A nanobody against a Brevibacillus LuxR regulator, swap by swap

The starting design was a nanobody that sat across helices and loops of a LuxR family transcriptional regulator from Brevibacillus. All structures and binding outcomes described here were computed, and none was measured.

Target sequence: MTENQLLDKLMNGVSEKYGLTPQESKVLAMLLQGYSIPQVAVHLEVSPYTAEKHSQTVLRKLNIMYKRELPFWLLKEMETVKGMVKL

Starting nanobody: EVQLVESGGGLVQPGGSLRLSCAASGFTFRLFAMSWVRQAPGKGLEWIGRINLLGLTGYNPSLKSLVTISRDNSKNTLYLQMNSLRAEDTATYYCAKNRGALGIMPGTDGLDYWGQGTTVTVSS

The predicted pose of the binder on its target:
């Protein structure tokens, strides 16, 4: 399984669990990779304001307050779904 | 403060091997992707590869057969193993932290902190 296939599988599982729209899933995937909000805006062809709004909606759906919590959230999430993400 | 300190550079003969280390401090190392980047004299930056928080690696296709990236989270240390070294591998090698847990590939986007670099010279 390639890393891209693994990321897709992870994002599909997370999107279903937390009720993310397709756009919100793309935003989350980019934030987990370390893209800045301006970079997200460019890649999604939206304003930086719209990208920030999407990011805040994603954080709220994940029940976390700040983007800096995302690496810890991911580690905890991976522990919960170990059987769904094979290495 | 985030600090990244590379070590292990030096002079090596063609065909030789070398392992570089990068000691990390000032952040929770295990949560972030880490990258290696190099710059040959008079050239631009060349991304080597990245290892994410899960331990999954991705490499520059042109270097994939020559390098292996690993990490030891208990020692907060990132490693670059290089084999079958050639004169063209002479460069300053940089350790860098990704902003995110997974890291951006390919390239240097998303690298927010860099070490000072360690110099590798491949010569007879």
């Amino acid at each position: 399984m390639t890393e891209n296939q693994l990321l897709d599988k992870l994002m599909n599982g997370v999107s279903e669990k937390y009720g993310l729209t397709p756009q919100e899933s793309k935003v989350l995937a980019m934030l987990l990779q370390g893209y800045s909000i301006p970079q997200v805006a460019v890649h999604l062809e939206v304003s930086p304001y719209t990208a920030e709004k999407h990011s805040q909606t994603v954080l709220r759906k994940l029940n976390i307050m700040y983007k800096r919590e995302l690496p810890f959230w991911l580690l905890k999430e991976m522990e919960t779904v170990k059987g769904m993400v094979k290495l | 403060e985030v600090q990244l300190v590379e070590s292990g550079g030096g002079l090596v003969q063609p065909g030789g091997s070398l392992r570089l280390s990068c000691a990390a401090s000032g952040f929770t190392f295990r949560l972030f992707a880490m990258s290696w980047v190099r710059q040959a004299p008079g050239k631009g930056l060349e991304w080597i590869g990245r290892i994410n928080l899960l331990g999954l690696t991705g490499y520059n296709p042109s270097l994939k057969s020559l390098v292996t990236i690993s990490r030891d989270n208990s020692k907060n240390t990132l490693y670059l193993q290089m084999n079958s070294l050639r004169a063209e591998d002479t460069a300053t090698y940089y350790c860098a932290k990704n902003r995110g847990a997974l890291g951006i590939m390919p390239g240097t986007d998303g690298l927010d902190y860099w070490g000072q670099g360690t110099t590798v010279t491949v010569s007879s």

Residues are numbered sequentially along each chain, without an antibody numbering scheme. In the nanobody's CDR1 loop, Leu31 lay against target Pro71, Phe72 and Leu75, and Phe32 also met Pro71. In CDR2, Arg50 and Asn52 held target Glu3, while Leu53, Leu54 and Leu56 covered target Leu74, Met78 and Leu87. CDR3 ran along the target from Leu32 to Tyr35, hydrogen bonding to its backbone. Each step tested a swap on the working design, meaning the best one so far.

The first step was Asp109Gln in CDR3, where the aspartate grazed target Gln39. The swap was predicted to impair binding. Glutamine removed the negative charge and only brushed target Tyr35 and Gln39, so the contacts offered no clear explanation.

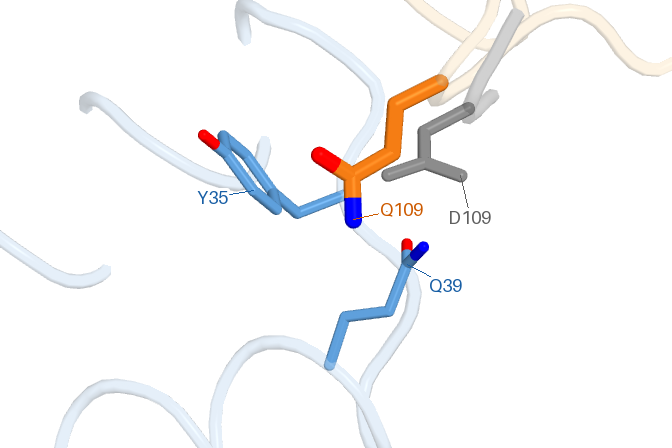
Asp109Gln near target Tyr35 and Gln39, with the old side chain in gray, the new one in orange and target residues in blue. Throughout, dashed lines are the polar contacts of just the one model drawn; the description keeps to bonds found in a majority of the models.

Next came Leu102Tyr. This CDR3 leucine nestled against target Leu32, Gln33 and Leu74, with its backbone bonded to that of Leu32. The variant was predicted to bind far worse. Tyrosine kept that bond and met target Leu7 and Leu74, but nanobody Gly103 and Ile104 lost their backbone bonds to target Gln33, and Asn52 its bond to Glu3. The larger ring probably displaced the loop.

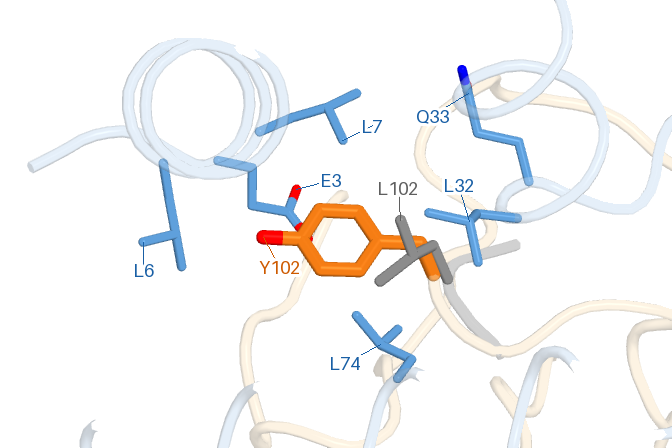
Leu102Tyr among target Leu7, Leu32, Gln33 and Leu74.

Ala101Val enlarged the neighboring alanine, which touched target Pro71 and shared a backbone hydrogen bond with target Leu32. This was predicted to impair binding severely. The nanobody could no longer be placed with confidence, perhaps because a branched side chain did not fit where the backbones ran so close.

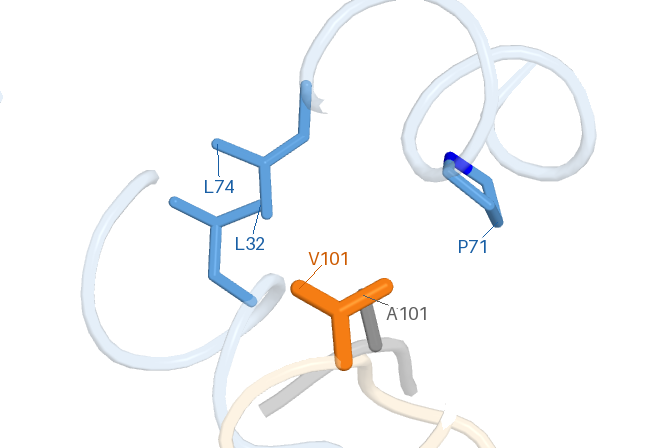
Ala101Val beside target Leu32, Pro71 and Leu74.

Leu102Phe returned to the leucine lying against target Leu32, Gln33 and Leu74, and the design was predicted to bind worse. Phenylalanine retained those contacts and added target Glu3, Leu6, Leu7 and Leu10, so wider contact did not mean a better fit. An aromatic ring may crowd this site, though less disruptively without tyrosine's hydroxyl.

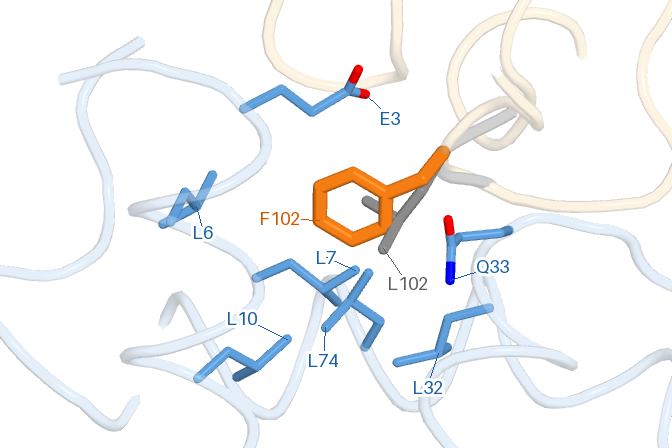
Leu102Phe among target Glu3, Leu6, Leu7, Leu10, Leu32, Gln33 and Leu74.

Gly103Arg put a long, charged side chain on a CDR3 residue whose backbone bonded to that of target Gln33. The result was predicted to bind much worse. Arginine's backbone bonded to target Glu3 instead, while nanobody Leu102 lost its packing against Gln33 and Ile104 lost its backbone bond there. The loop may depend on glycine's small size or flexibility.

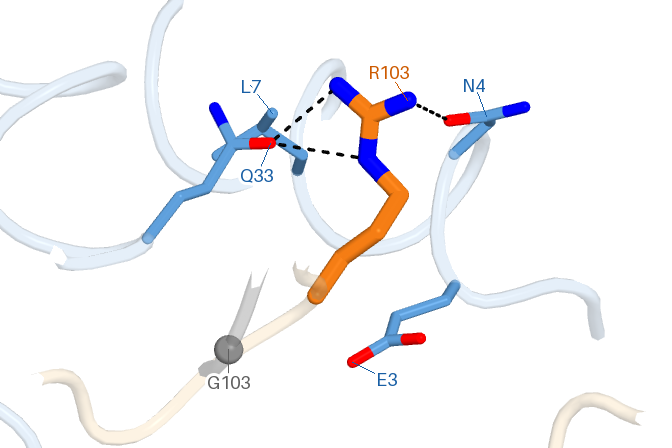
Gly103Arg near target Glu3, Asn4, Leu7 and Gln33.

With Ala101Ile, the alanine next to target Leu32 and Pro71 changed again. The variant was predicted to bind far worse. As with valine, no reliable placement emerged. Both residues branch close to the backbone, which suggested too little room, although there were no dependable contacts to confirm it.

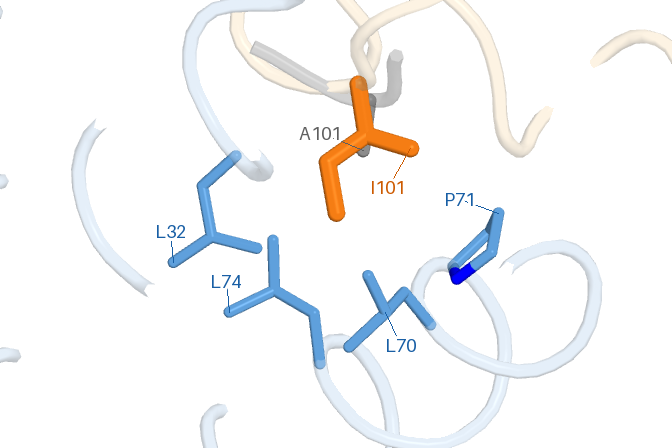
Ala101Ile beside target Leu32, Leu70, Pro71 and Leu74.

In CDR2, Arg50His replaced the arginine that formed a salt bridge with target Glu3. The swap was predicted to improve binding and entered the working design. Histidine hydrogen bonded to Glu3 and rested against it, while nanobody Ile104 lost contact with target Gly34. A compact polar ring may have suited the space beside the glutamate better than a long, flexible chain.

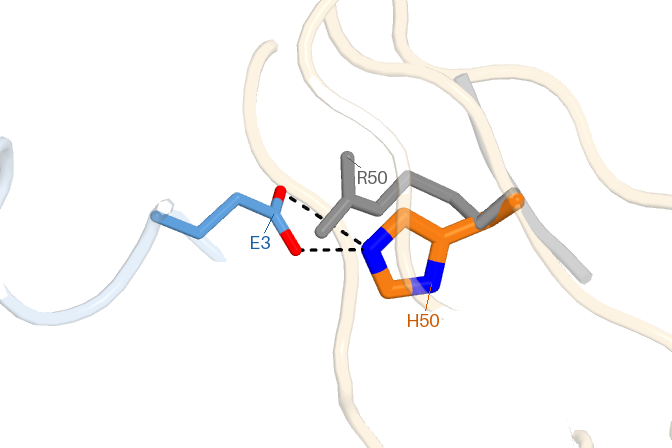
Arg50His next to target Glu3.

On that background, Leu53Tyr altered a CDR2 leucine that leaned on target Leu74. It was predicted to impair binding sharply. Tyrosine still met Leu74, but nanobody Ala101 came away from target Pro71. The extra bulk may have pushed the surfaces apart without gaining a new partner.

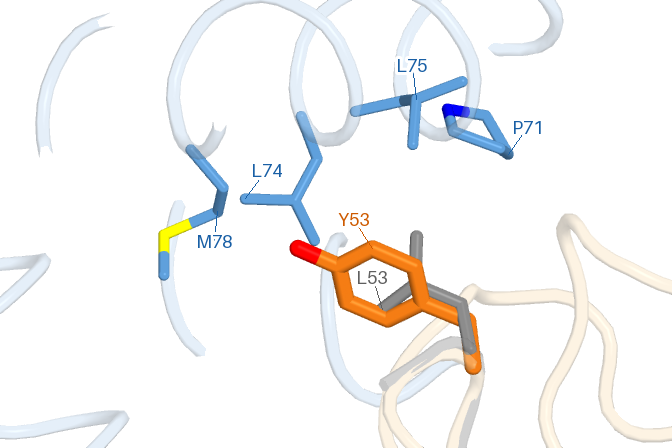
Leu53Tyr among target Pro71, Leu74, Leu75 and Met78.

Gly103Thr revisited the CDR3 glycine, which by now only skimmed target Glu3 and Gln33. This design was predicted to bind much worse. Threonine made the same faint contacts, while nanobody Ile104 shifted from target Tyr35 to Glu3 and Leu7. Like arginine, it seemed to disturb a loop shape that glycine allowed.

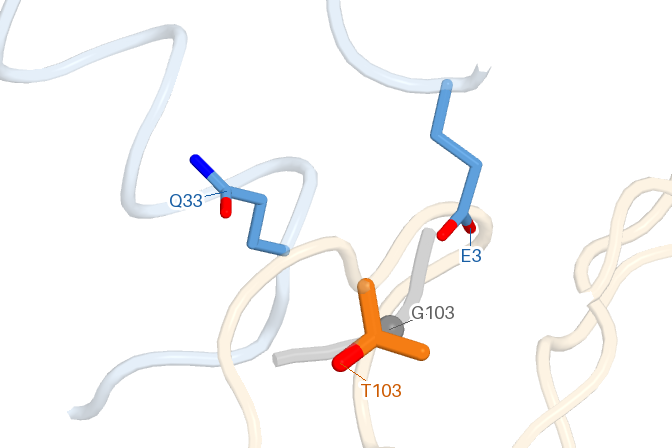
Gly103Thr near target Glu3 and Gln33.

Gly58Ala added a methyl group at a CDR2 position in glancing contact with target Glu3. Predicted binding was essentially unchanged, and the working design kept glycine. Alanine was just as marginal a contact, probably too peripheral to matter.

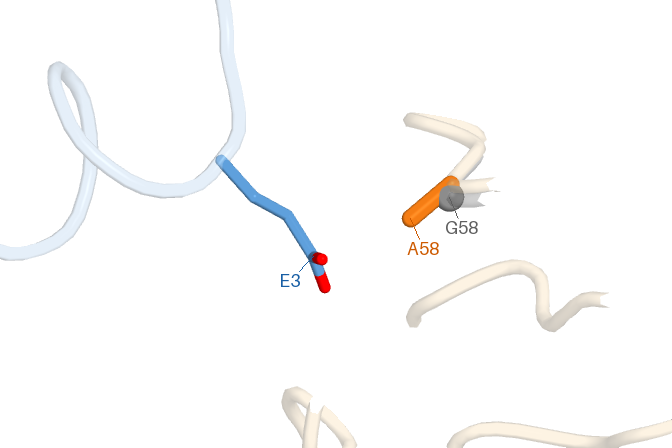
Gly58Ala near target Glu3.

Arg99Lys changed a CDR3 arginine that lay against target Gly34 and hydrogen bonded to its backbone. The swap was predicted to impair binding greatly. Lysine preserved the charge and the packing but lost the bond, and nanobody Asn52 and Gly103 gained contacts with target Glu3. Positive charge alone was apparently no substitute for a well-placed hydrogen bond.

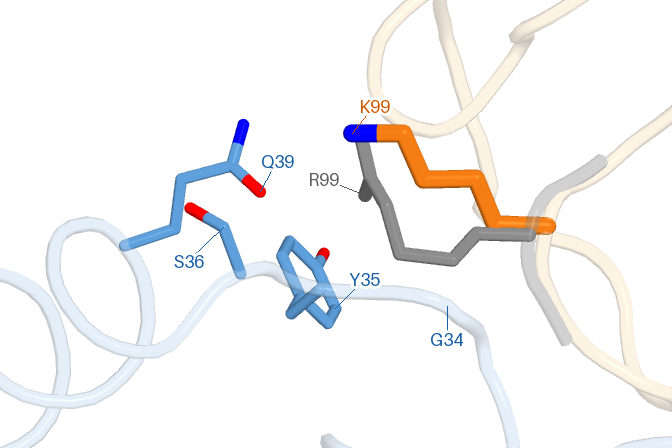
Arg99Lys beside target Gly34, Tyr35, Ser36 and Gln39.

Arg99Ser then shortened the same partner of target Gly34. The variant was predicted to bind worse, a milder setback than with lysine. Serine kept the hydrogen bond but gave up the packing, and nanobody His50 stopped packing against target Glu3. Together, these steps suggested that arginine's bond and packing both counted, the bond perhaps more.

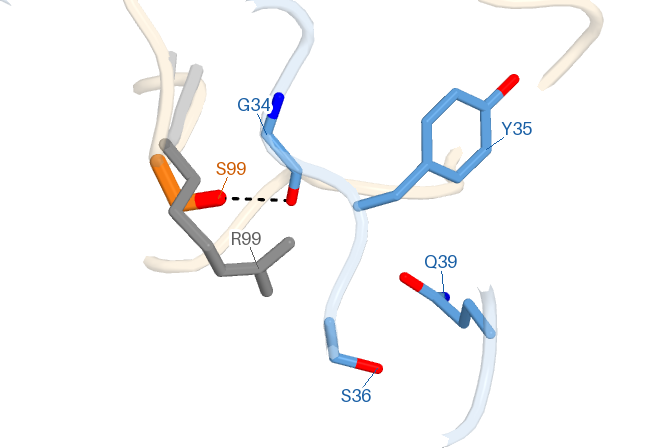
Arg99Ser beside target Gly34, Tyr35, Ser36 and Gln39.

One position back, Asn98His replaced an asparagine in light contact with target Gln33 and Gly34. The nanobody was predicted to bind far worse. Histidine found no lasting partner. Contacts around target Glu3 rearranged, and nanobody Phe32 and Leu102 parted from target Pro71 and Leu74, respectively. Asparagine may have helped position the loops despite touching so little.

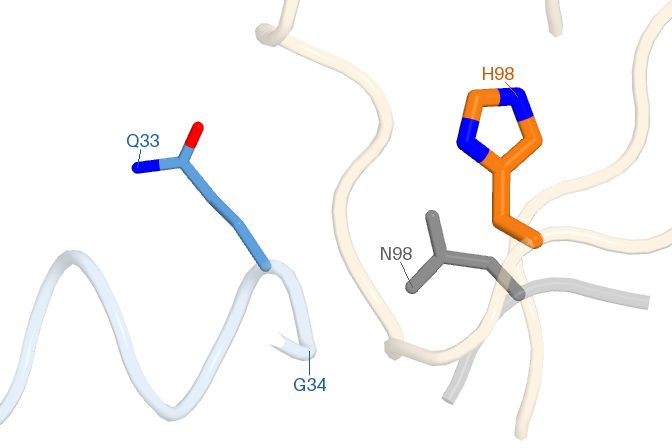
Asn98His near target Gln33 and Gly34.

Gly110Lys gave a side chain to a CDR3 position that just reached target Gly34 and Gln39. It was predicted to improve binding and joined Arg50His in the working design. Lysine lay along target Gln33, Gly34 and Tyr35, probably filling unused space with its long, flexible chain. The backbones of nanobody Gly103 and Ile104 gained bonds to target Glu3, although His50 and Leu56 no longer packed against that glutamate and Ile104 left target Tyr35.

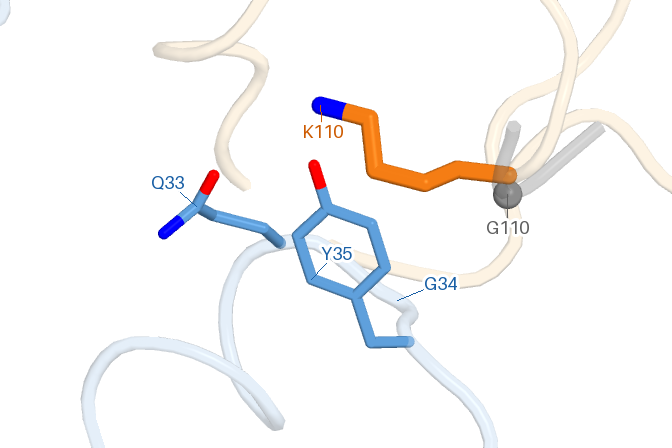
Gly110Lys alongside target Gln33, Gly34 and Tyr35.

Ile104Glu introduced a charge where the CDR3 isoleucine now pressed against target Glu3, Leu7 and Gln33. The design was predicted to bind much worse. Glutamate kept the backbone bond to Glu3 and hydrogen bonded to target Asn4, but lost Leu7. Nanobody Asp109 and Lys110 also lost contacts with target Gln39 and Gln33, respectively. Reduced hydrophobic packing was a likely cause, possibly compounded by repulsion from Glu3.

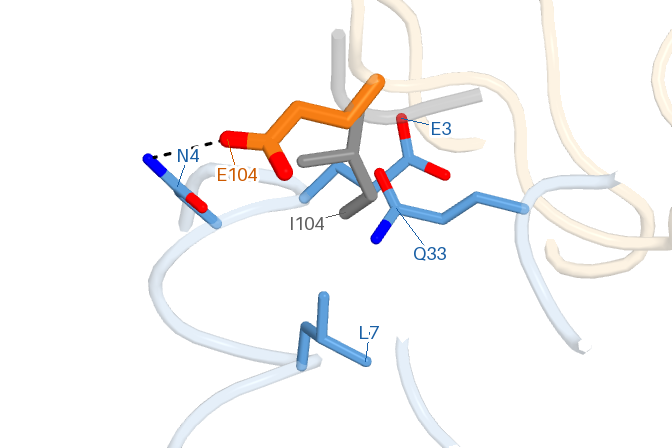
Ile104Glu among target Glu3, Asn4, Leu7 and Gln33.

Over in CDR1, Arg30Leu replaced an arginine that grazed target Leu75. The variant was predicted to bind about as well and was not kept. Nanobody Leu56 regained contact with target Glu3, but the new leucine hardly reached Leu75, so it probably buried little hydrophobic surface.

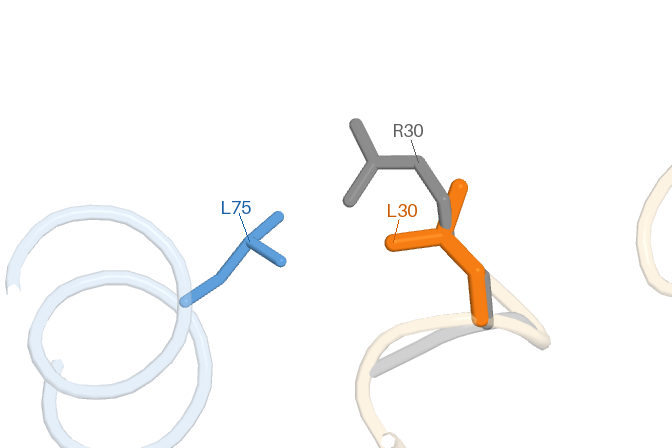
Arg30Leu near target Leu75.

Ile104Gln put a neutral, polar residue in place of the isoleucine against target Glu3, Leu7 and Gln33. It was predicted to impair binding severely. Glutamine only brushed target Gln33 and Tyr35, and nanobody Lys110 again lost its hold on Gln33. Since glutamine is uncharged, lost hydrophobic packing seemed the better explanation for both swaps here.

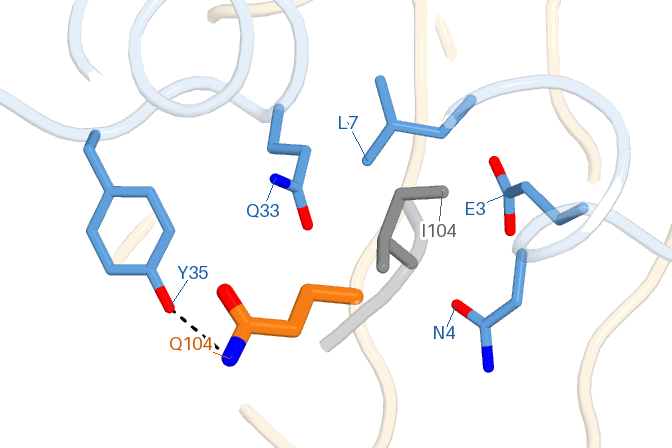
Ile104Gln among target Glu3, Asn4, Leu7, Gln33 and Tyr35.

Lys110Tyr exchanged the lysine lying along target Gln33, Gly34 and Tyr35 for an aromatic residue. The result was predicted to bind far worse. Tyrosine made only faint contact with Gln33 and Gly34, and nanobody Ile104 lost its backbone bond to target Glu3. A rigid ring apparently could not follow the surface as lysine did.

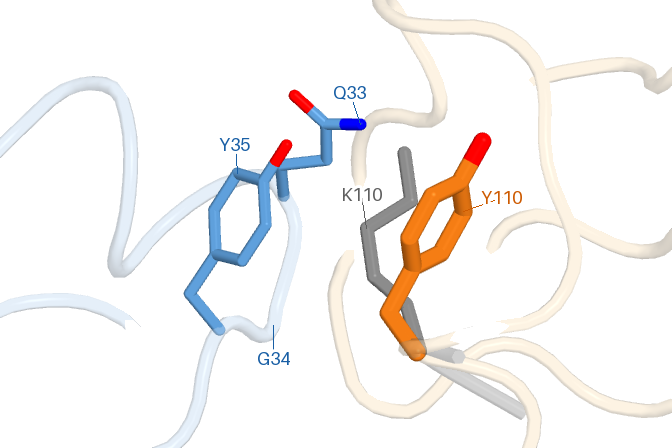
Lys110Tyr near target Gln33 and Gly34.

The best design overall carried Arg50His + Gly110Lys. It was predicted to bind far better than the starting nanobody, and its interface was modelled with confidence.

Final nanobody: EVQLVESGGGLVQPGGSLRLSCAASGFTFRLFAMSWVRQAPGKGLEWIGHINLLGLTGYNPSLKSLVTISRDNSKNTLYLQMNSLRAEDTATYYCAKNRGALGIMPGTDKLDYWGQGTTVTVSS

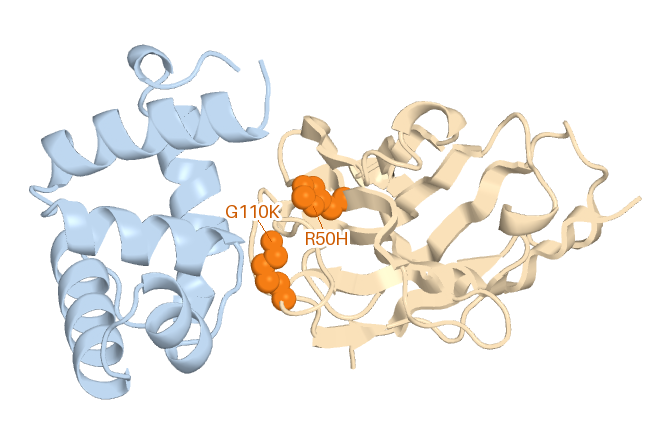
The final complex, with the target in pale blue, the nanobody in pale orange and the side chains from Arg50His + Gly110Lys as orange spheres.

Against this target, the predictions favored a CDR3 fitted closely to target Leu32 through Tyr35. On the nanobody, that meant a small alanine at 101, glycine at 103, and aliphatic side chains at 102 and 104 to meet target Leu32, Leu74 and Leu7. Asn98 and Arg99 supplied hydrogen bonds to the backbone of target Gln33 and Gly34 in the final model, and a flexible lysine at 110 lay along the same stretch.

Around target Glu3, the predictions favored compact hydrogen bonding partners, with nanobody His50 alongside Asn52. Nanobody Leu31, Phe32, Leu53 and Leu54 covered the hydrophobic patch from target Pro71 to Met78, though of these only Leu53 was varied. The swaps to avoid, by these predictions, were aromatic rings at 53, 98, 102 or 110, branching at 101, added bulk at 103, polar residues at 104, lysine or serine at 99, and glutamine at 109.